User: What surface does this nanobody cover on its target, the UPF0235 protein BHW56_01470 from Alphaproteobacteria?

Target sequence: MFYDTVAEGYVLRIRVTPNASKCGVSGTFSDSIGAVFLKISLISVPEKGKANQELIKYLAKTLHENKGSFSLLSGETDRCKKIFLQTAHSPETEEKLRQMEKMS

Starting nanobody: QVQLVESGGGLVQAGGSLRLSCAASGSGISVGVMGWYRQAPGKQREVVATSNTDGNTNYADSVKGRFTISRDNDKNTVDLQMNNLKPEDTADYYCRAFIDIPGERAAWYWGQGTQVTVSS

Co-folded model of the target and the binder:
Amino acid sequence: MFYDTVAEGYVLRIRVTPNASKCGVSGTFSDSIGAVFLKISLISVPEKGKANQELIKYLAKTLHENKGSFSLLSGETDRCKKIFLQTAHSPETEEKLRQMEKMS
Amino acid sequence: QVQLVESGGGLVQAGGSLRLSCAASGSGISVGVMGWYRQAPGKQREVVATSNTDGNTNYADSVKGRFTISRDNDKNTVDLQMNNLKPEDTADYYCRAFIDIPGERAAWYWGQGTQVTVSS
């Protein structure tokens, strides 16, 4: 799973691919220690901040959450990122997260 | 270990100002949402203001226009500038942060609090 359930929200592991022709989920990636990331293609260039802004916008739209509910925990300049989504736990949100993993 | 330390509380007359500061410290930590909460005697703890890592902020209705939250992502600090203070702002103020530590689950942490008293 690319996400963990934590108190008051979820921690998401995302690997971004900038300079893509379209924005969206493009599969999963496992790192050398077995951590699973959701791969997301972004149209933005890998310029600092632009890819992160596009990523948050995409996640907020896809999960029906406010952009202000997301916090970048790590990976400001890396393609592999951890993001905290602060929201009440719900089966609907968890189903949307699981459906995102299947979109690849 | 992870520690949140508040400072800046004290006694101030109504209409005055105070600035609270909170620093998160710990080896290798990554800090997500940071915020300020308060608890008046006999009342439940309530959110005052929060700031995410991108600078998005939220405020309780009772403090909008009077309080300003700001953070420094490099220092892992969050400040609360409190202007036009009212007696109803009297409370213990607590820093709270969502913190990721390598090798551990990310979790919420609380500071020990700082007292703000607004006299009429």
């Amino acid at each position: 799973m690319f996400y963990d359930t934590v108190a008051e929200g979820y921690v998401l592991r995302i690997r971004v691919t900038p300079n893509a022709s379209k924005c969206g989920v493009s599969g999963t990636f496992s790192d050398s220690i077995g951590a699973v990331f959701l791969k997301i293609s972004l149209i933005s260039v890998p310029e600092k901040g632009k890819a992160n802004q596009e990523l948050i916008k995409y996640l907020a739209k896809t999960l029906h959450e406010n952009k202000g509910s997301f916090s970048l925990l790590s990976g400001e300049t890396d393609r592999c990122k951890k993001i905290f989504l602060q929201t009440a736990h719900s089966p609907e949100t968890e189903e949307k997260l699981r459906q995102m993993e299947k979109m690849s | 270990q992870v520690q949140l330390v508040e400072s800046g509380g004290g006694l101030v007359q109504a209409g005055g100002s105070l600035r609270l500061s909170c620093a998160a410290s710990g080896s290798g930590i990554s800090v997500g949402v940071m915020g300020w909460y308060r608890q008046a005697p006999g009342k439940q703890r309530e959110v005052v203001a929060t700031s995410n890592t991108d600078g998005n902020t939220n405020y309780a209705d009772s403090v909008k226009g009077r309080f300003t939250i700001s953070r420094d992502n490099d220092k892992n600090t969050v400040d609360l500038q409190m202007n036009n203070l009212k007696p109803e702002d009297t409370a213990d103020y607590y820093c709270r942060a969502f913190i990721d530590i390598p090798g551990e689950r990310a979790a919420w942490y609380w500071g020990q609090g700082t007292q703000v008293t607004v006299s009429s």

Model: It covers mostly beta strands, along with an adjoining loop and a little helix. The surface mixes hydrophobic side chains, charged groups and exposed backbone. Every structure and binding change here is a computational prediction, not an observation. Numbering runs sequentially along each chain, with no antibody scheme, and each trial is compared with the incumbent, the best design so far.

User: What does W to F at position 108, in CDR3, do?

Model: Predicted affinity falls. The binder's W108 hydrogen-bonds to the backbone of target A7 and rests against A7, E8, F84 and Q86. The variant has no reliable pose, but phenylalanine's smaller ring and lack of an NH are plausible liabilities.

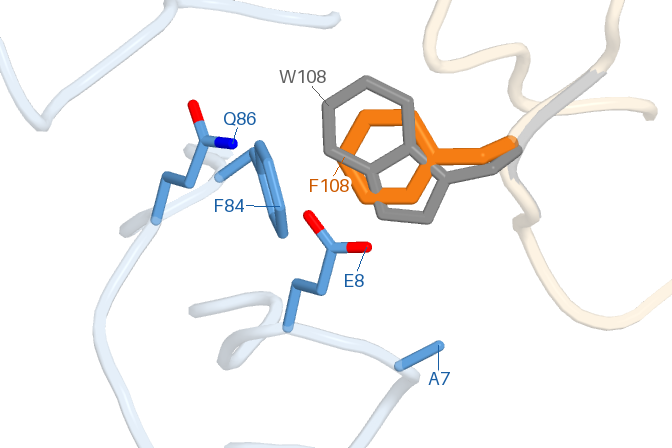
W to F at position 108 near target A7, E8, F84 and Q86, laid onto the incumbent's pose, with the old side chain gray, the new one orange and target residues blue. The close-ups each come from a single predicted structure, whose polar contacts are dashed; the discussion ignores those that don't recur across predictions.

User: And R to M at position 105, in the same loop?

Model: It ranks much lower. The binder's R105 hydrogen-bonds to the backbone of target T5. Methionine is long and flexible too, but its side chain has no charge or donor, which may be why no clear binding mode emerges.

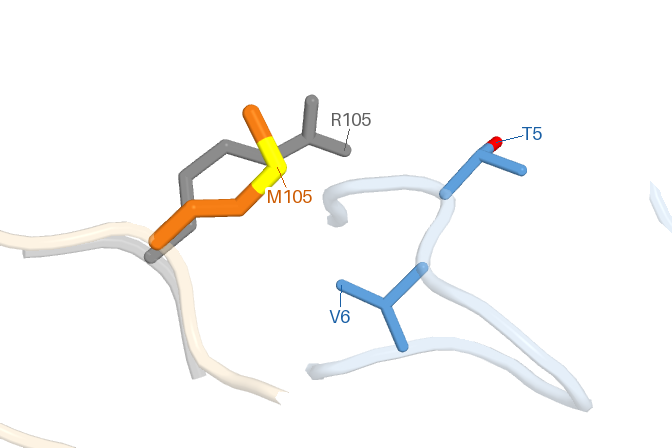
R to M at position 105, overlaid on the incumbent's pose beside target T5 and V6.

User: What about R to Y at position 105?

Model: Predicted affinity drops sharply, and the placement is uncertain. Tyrosine can donate a hydrogen bond, but from a rigid, neutral ring. Both replacements suggest that arginine's charged tip suits the target surface around T5.

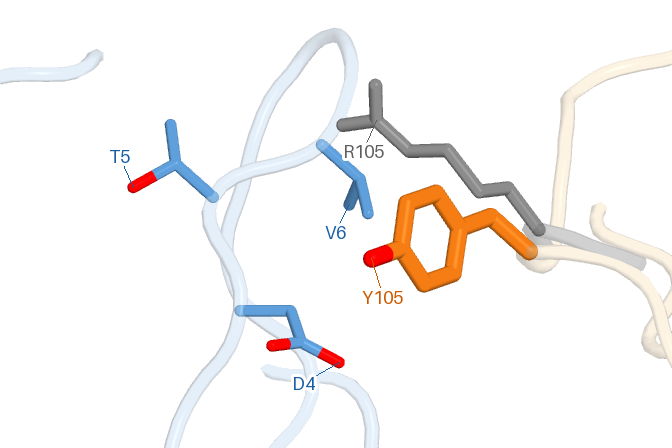
R to Y at position 105, overlaid on the incumbent's pose near target D4, T5 and V6.

User: How does W to D at position 108 fare?

Model: It underperforms badly in silico, with no dependable pose. Aspartate removes the ring that lies against target A7 and F84 and would put a negative charge near E8. That could explain why it costs more than phenylalanine.

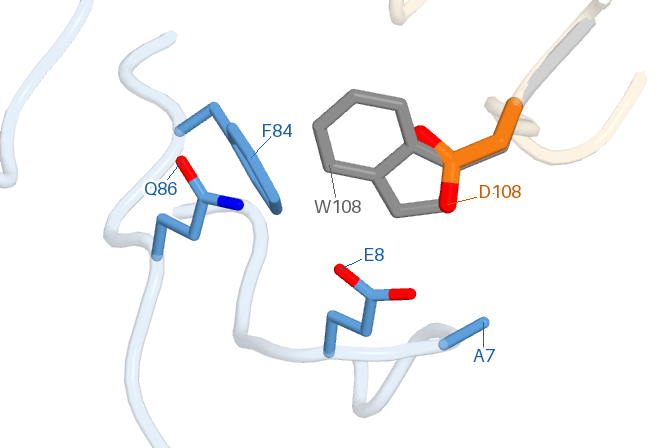
W to D at position 108, superposed on the incumbent's pose with target A7, E8, F84 and Q86.

User: What happens with F to Y at position 98, in CDR3?

Model: The change is predicted to impair binding severely. The binder's F98 sits against a hydrophobic patch formed by target V6, V11, L73 and F84. The variant cannot be placed with confidence; an added hydroxyl may be hard to fit or satisfy there.

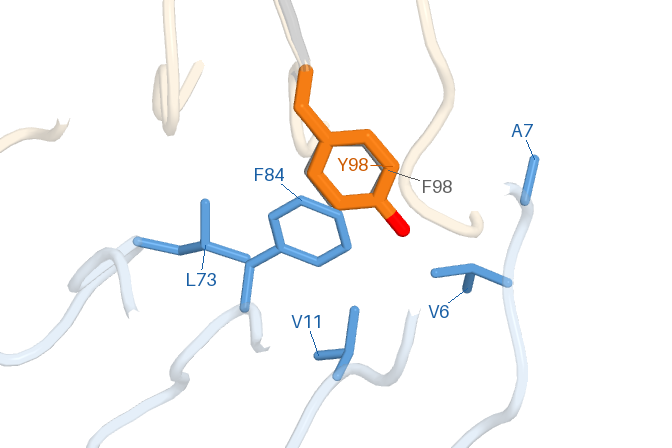
F to Y at position 98, laid onto the incumbent's pose among target V6, A7, V11, L73 and F84.

User: And G to V at position 32, in CDR1?

Model: It ranks far lower. The binder's G32 only grazes target S71 and L73, and the variant finds no settled pose. A branched side chain could crowd this approach or strain a loop shape that glycine permits.

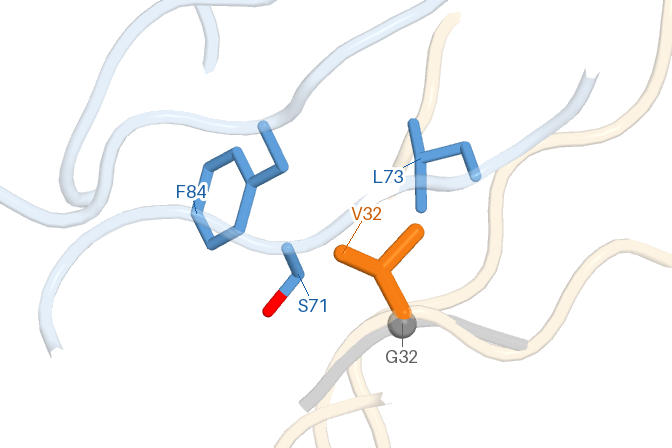
G to V at position 32, superposed on the incumbent's pose near target S71, L73 and F84.

User: What does F to V at position 98 give?

Model: Predicted affinity falls steeply, and the binding mode is unresolved. Valine is hydrophobic, but probably too short to reach across the target patch of V6, V11, L73 and F84 as phenylalanine does.

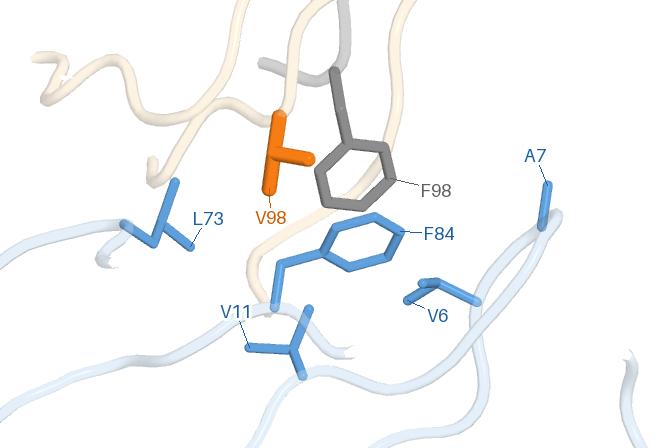
F to V at position 98, with target V6, A7, V11, L73 and F84.

User: How about N to Q at position 56, in CDR2?

Model: It underperforms in silico. The binder's N56 lies against target G68, in the helix. Glutamine carries the same amide one carbon farther out, which may spoil a close fit, though its pose is too uncertain to show this.

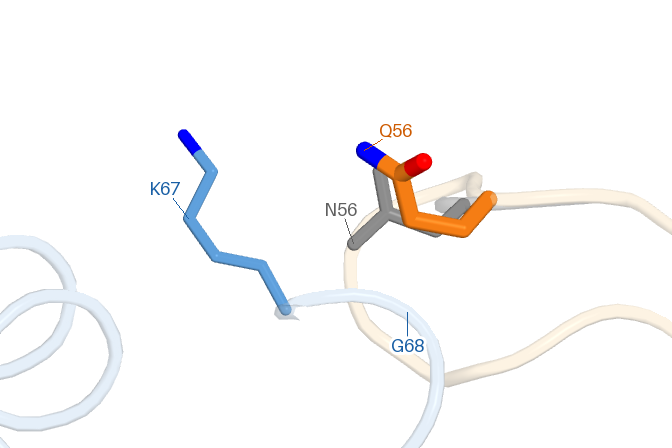
N to Q at position 56, beside target K67 and G68.

User: And V to I at position 31, in CDR1?

Model: Predicted affinity rises. Valine only brushes target L73, while isoleucine brushes both L72 and L73. A larger hydrophobic group may suit these leucines, but such faint contacts do not really explain the gain. The I31 design becomes the incumbent.

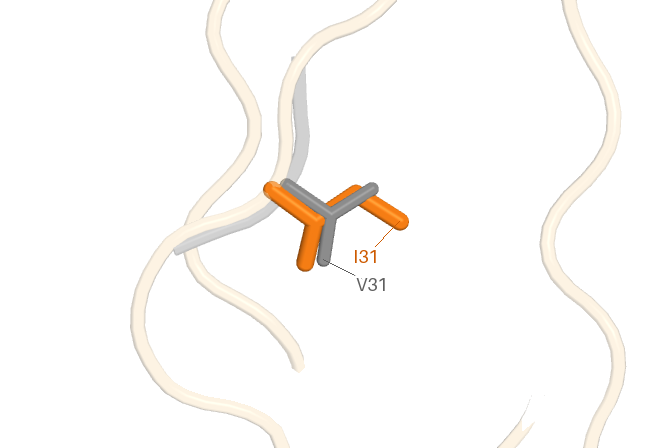
V to I at position 31, with no target residue close enough to be drawn.

User: What comes of N to D at position 52, in CDR2?

Model: It ranks much lower, with no trustworthy pose. In the starting design, the binder's N52 hydrogen-bonds to the backbone of target G68 and F70. Aspartate keeps the shape but cannot donate a hydrogen bond, and its charge would probably sit poorly against backbone carbonyls.

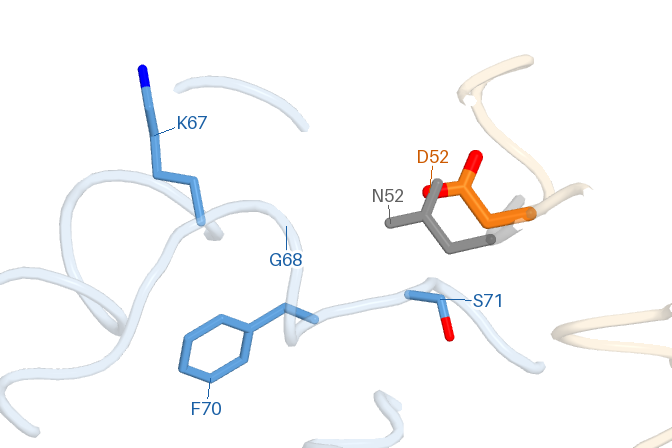
N to D at position 52, with target K67, G68, F70 and S71.

User: What about D to N at position 54, also in CDR2?

Model: This is predicted to improve binding. The binder's D54 has no consistent target contact, whereas N54 hydrogen-bonds to the backbone of target F70. Exchanging an acid for an amide plausibly supplies the donor this stretch of backbone can use. N54 joins I31 in the incumbent.

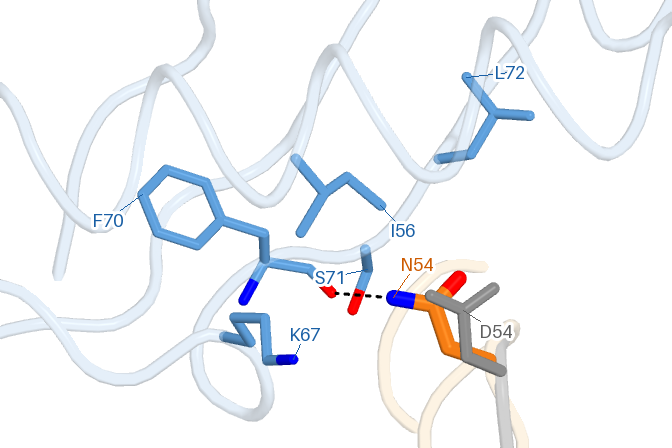
D to N at position 54, with target I56, K67, F70, S71 and L72.

User: And E to R at position 104, in CDR3?

Model: Predicted affinity is essentially unchanged. Neither residue holds a lasting contact with the target, which may be why reversing the charge matters so little. The incumbent keeps E104.

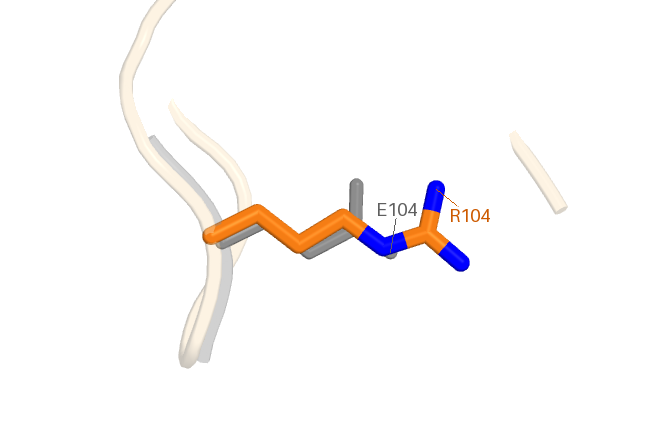
E to R at position 104, with no target residue near enough to appear.

User: How does R to M at position 96, in CDR3, do?

Model: It underperforms by a wide margin in silico. The binder's R96 forms a salt bridge with target E8, and methionine makes no stable contact in its place. The acidic loop residue appears to need a positive partner.

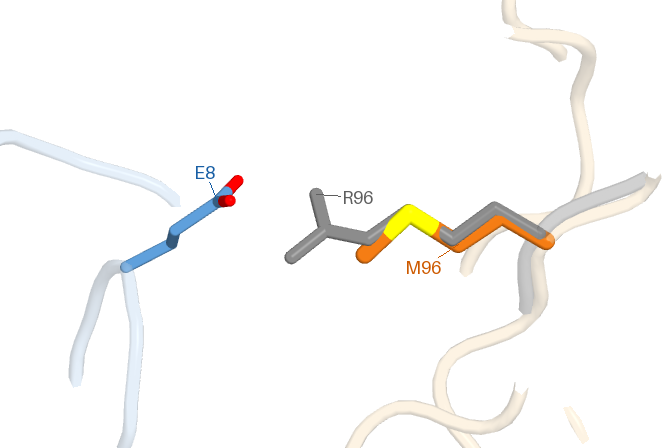
R to M at position 96, beside target E8.

User: What does F to Y at position 98 do now that I31 and N54 are present?

Model: It again ranks far lower and lacks a convincing pose. The incumbent's F98 still lies against target V6, V11, L73 and F84, and the changes in other loops seem to make the hydroxyl no easier to accommodate.

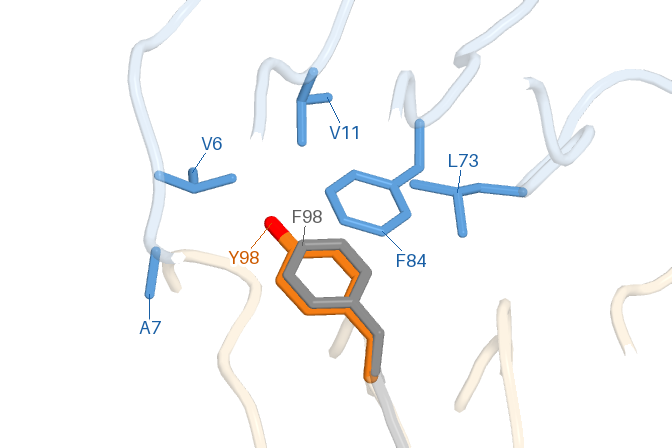
F to Y at position 98, overlaid on the incumbent's pose with target V6, A7, V11, L73 and F84.

User: And D to W at position 100, in CDR3?

Model: Predicted affinity falls heavily. The binder's D100 touches target L73 and forms a salt bridge with K82. Tryptophan removes the charge and adds considerable bulk; without a reliable pose, those effects cannot be separated.

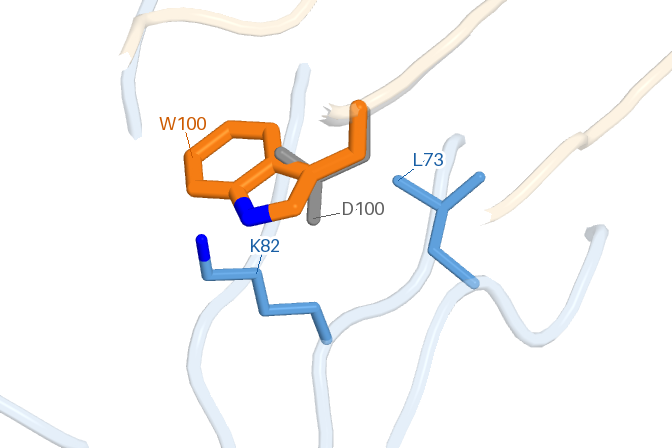
D to W at position 100, laid onto the incumbent's pose near target L73 and K82.

User: What about S to T at position 30, in CDR1?

Model: It is predicted to impair binding. Threonine retains serine's hydrogen bond to the backbone of target L73 and adds packing against that residue. The contacts do not account for the loss, and show that extra contact need not raise a design's rank.

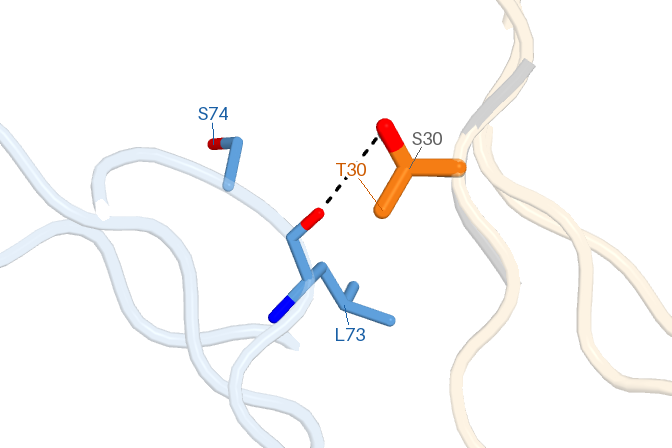
S to T at position 30, with target L73 and S74.

User: How does F to L at position 98 fare?

Model: It strongly outperforms the incumbent in silico. Leucine keeps the contacts with target L73 and F84 but gives up V6 and V11. Elsewhere, the binder's S30 now rests against target S74, N54 meets S71, and D100 hydrogen-bonds to S74. Meanwhile S30 loses its hydrogen bond to the L73 backbone, and N52 loses those to G68 and F70.

Leucine reaches farther than valine, is less bulky than phenylalanine and lacks tyrosine's hydroxyl, so it may fill the patch while letting the loops settle more favorably. L98 is carried forward with I31 and N54.

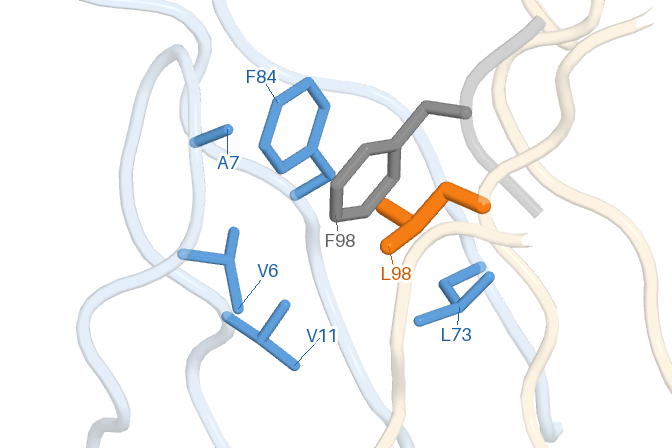
F to L at position 98, among target V6, A7, V11, L73 and F84.

User: And G to S at position 32?

Model: It ranks lower. Glycine has only glancing contact with target L72 and L73, whereas serine hydrogen-bonds to S71 and presses against L73. The binder's N52 also gains a hydrogen bond to S71, and N54 and N56 gain bonds to the G68 backbone, while D100 stops packing against S74. These mostly added contacts leave the decline unexplained, though together with valine the result suggests that a side chain here disturbs the fit.

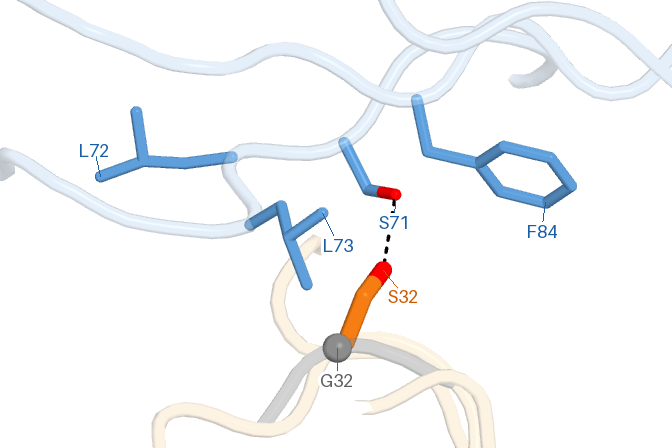
G to S at position 32, with target S71, L72, L73 and F84.

User: What does N to Q at position 54 do?

Model: It ranks about level with the incumbent, which keeps N54. Glutamine still lies against target S71 but loses the hydrogen bond to the F70 backbone. That bond therefore seems dispensable in this design, and the earlier gain over aspartate may owe something to removing the negative charge.

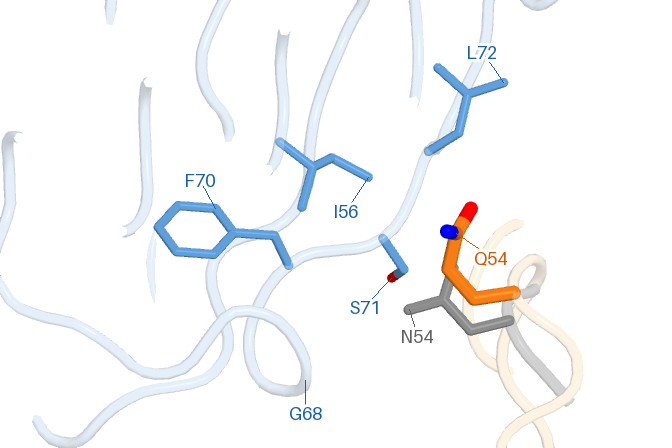
N to Q at position 54, with target I56, G68, F70, S71 and L72.

User: Which design is best overall?

Model: It combines V to I at position 31, D to N at position 54 and F to L at position 98. It ranks far higher than the start, and its interface is predicted with confidence.

Its sequence is: QVQLVESGGGLVQAGGSLRLSCAASGSGISIGVMGWYRQAPGKQREVVATSNTNGNTNYADSVKGRFTISRDNDKNTVDLQMNNLKPEDTADYYCRALIDIPGERAAWYWGQGTQVTVSS

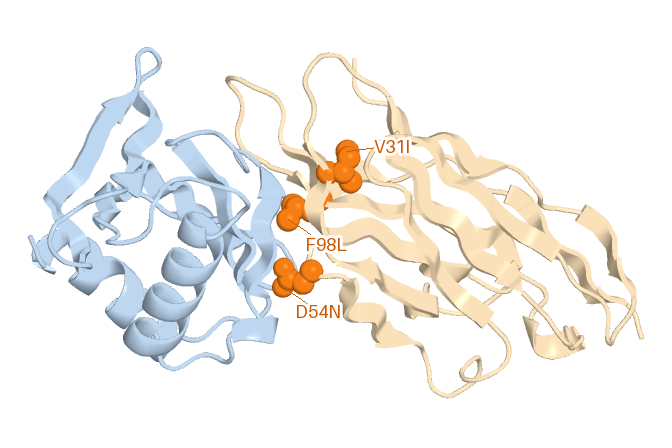
The whole final complex, with the target pale blue, the binder pale orange and the side chains that differ from the start as orange spheres.

User: So what does this target want from a binder?

Model: The predictions favor a hydrophobic center flanked by matched charges. Target L73 and F84 suit a medium-sized nonpolar side chain at binder position 98, with leucine the best of those tried. Binder V33 and W108 also cover F84, and W108 hydrogen-bonds to the A7 backbone.

Around that center, binder R96 pairs with target E8, D100 with K82, and R105 with D4, although R105 also comes close to the like charge of target R13. Replacing any of these charged binder residues is predicted to cost heavily. The framework's Y37 adds a hydrogen bond to E8, though it is untested.

Along the target strand from F70 to S74, the predictions favor neutral polar residues in CDR2: asparagine at 52 and an amide at 54, with T53 bonding to the L72 backbone. They also prefer asparagine at 56 and, in CDR1, serine at 30, isoleucine at 31 and glycine at 32. They argue against acids at 52, 54 or 108, a smaller ring at 108, tyrosine or valine at 98, and added bulk at 32.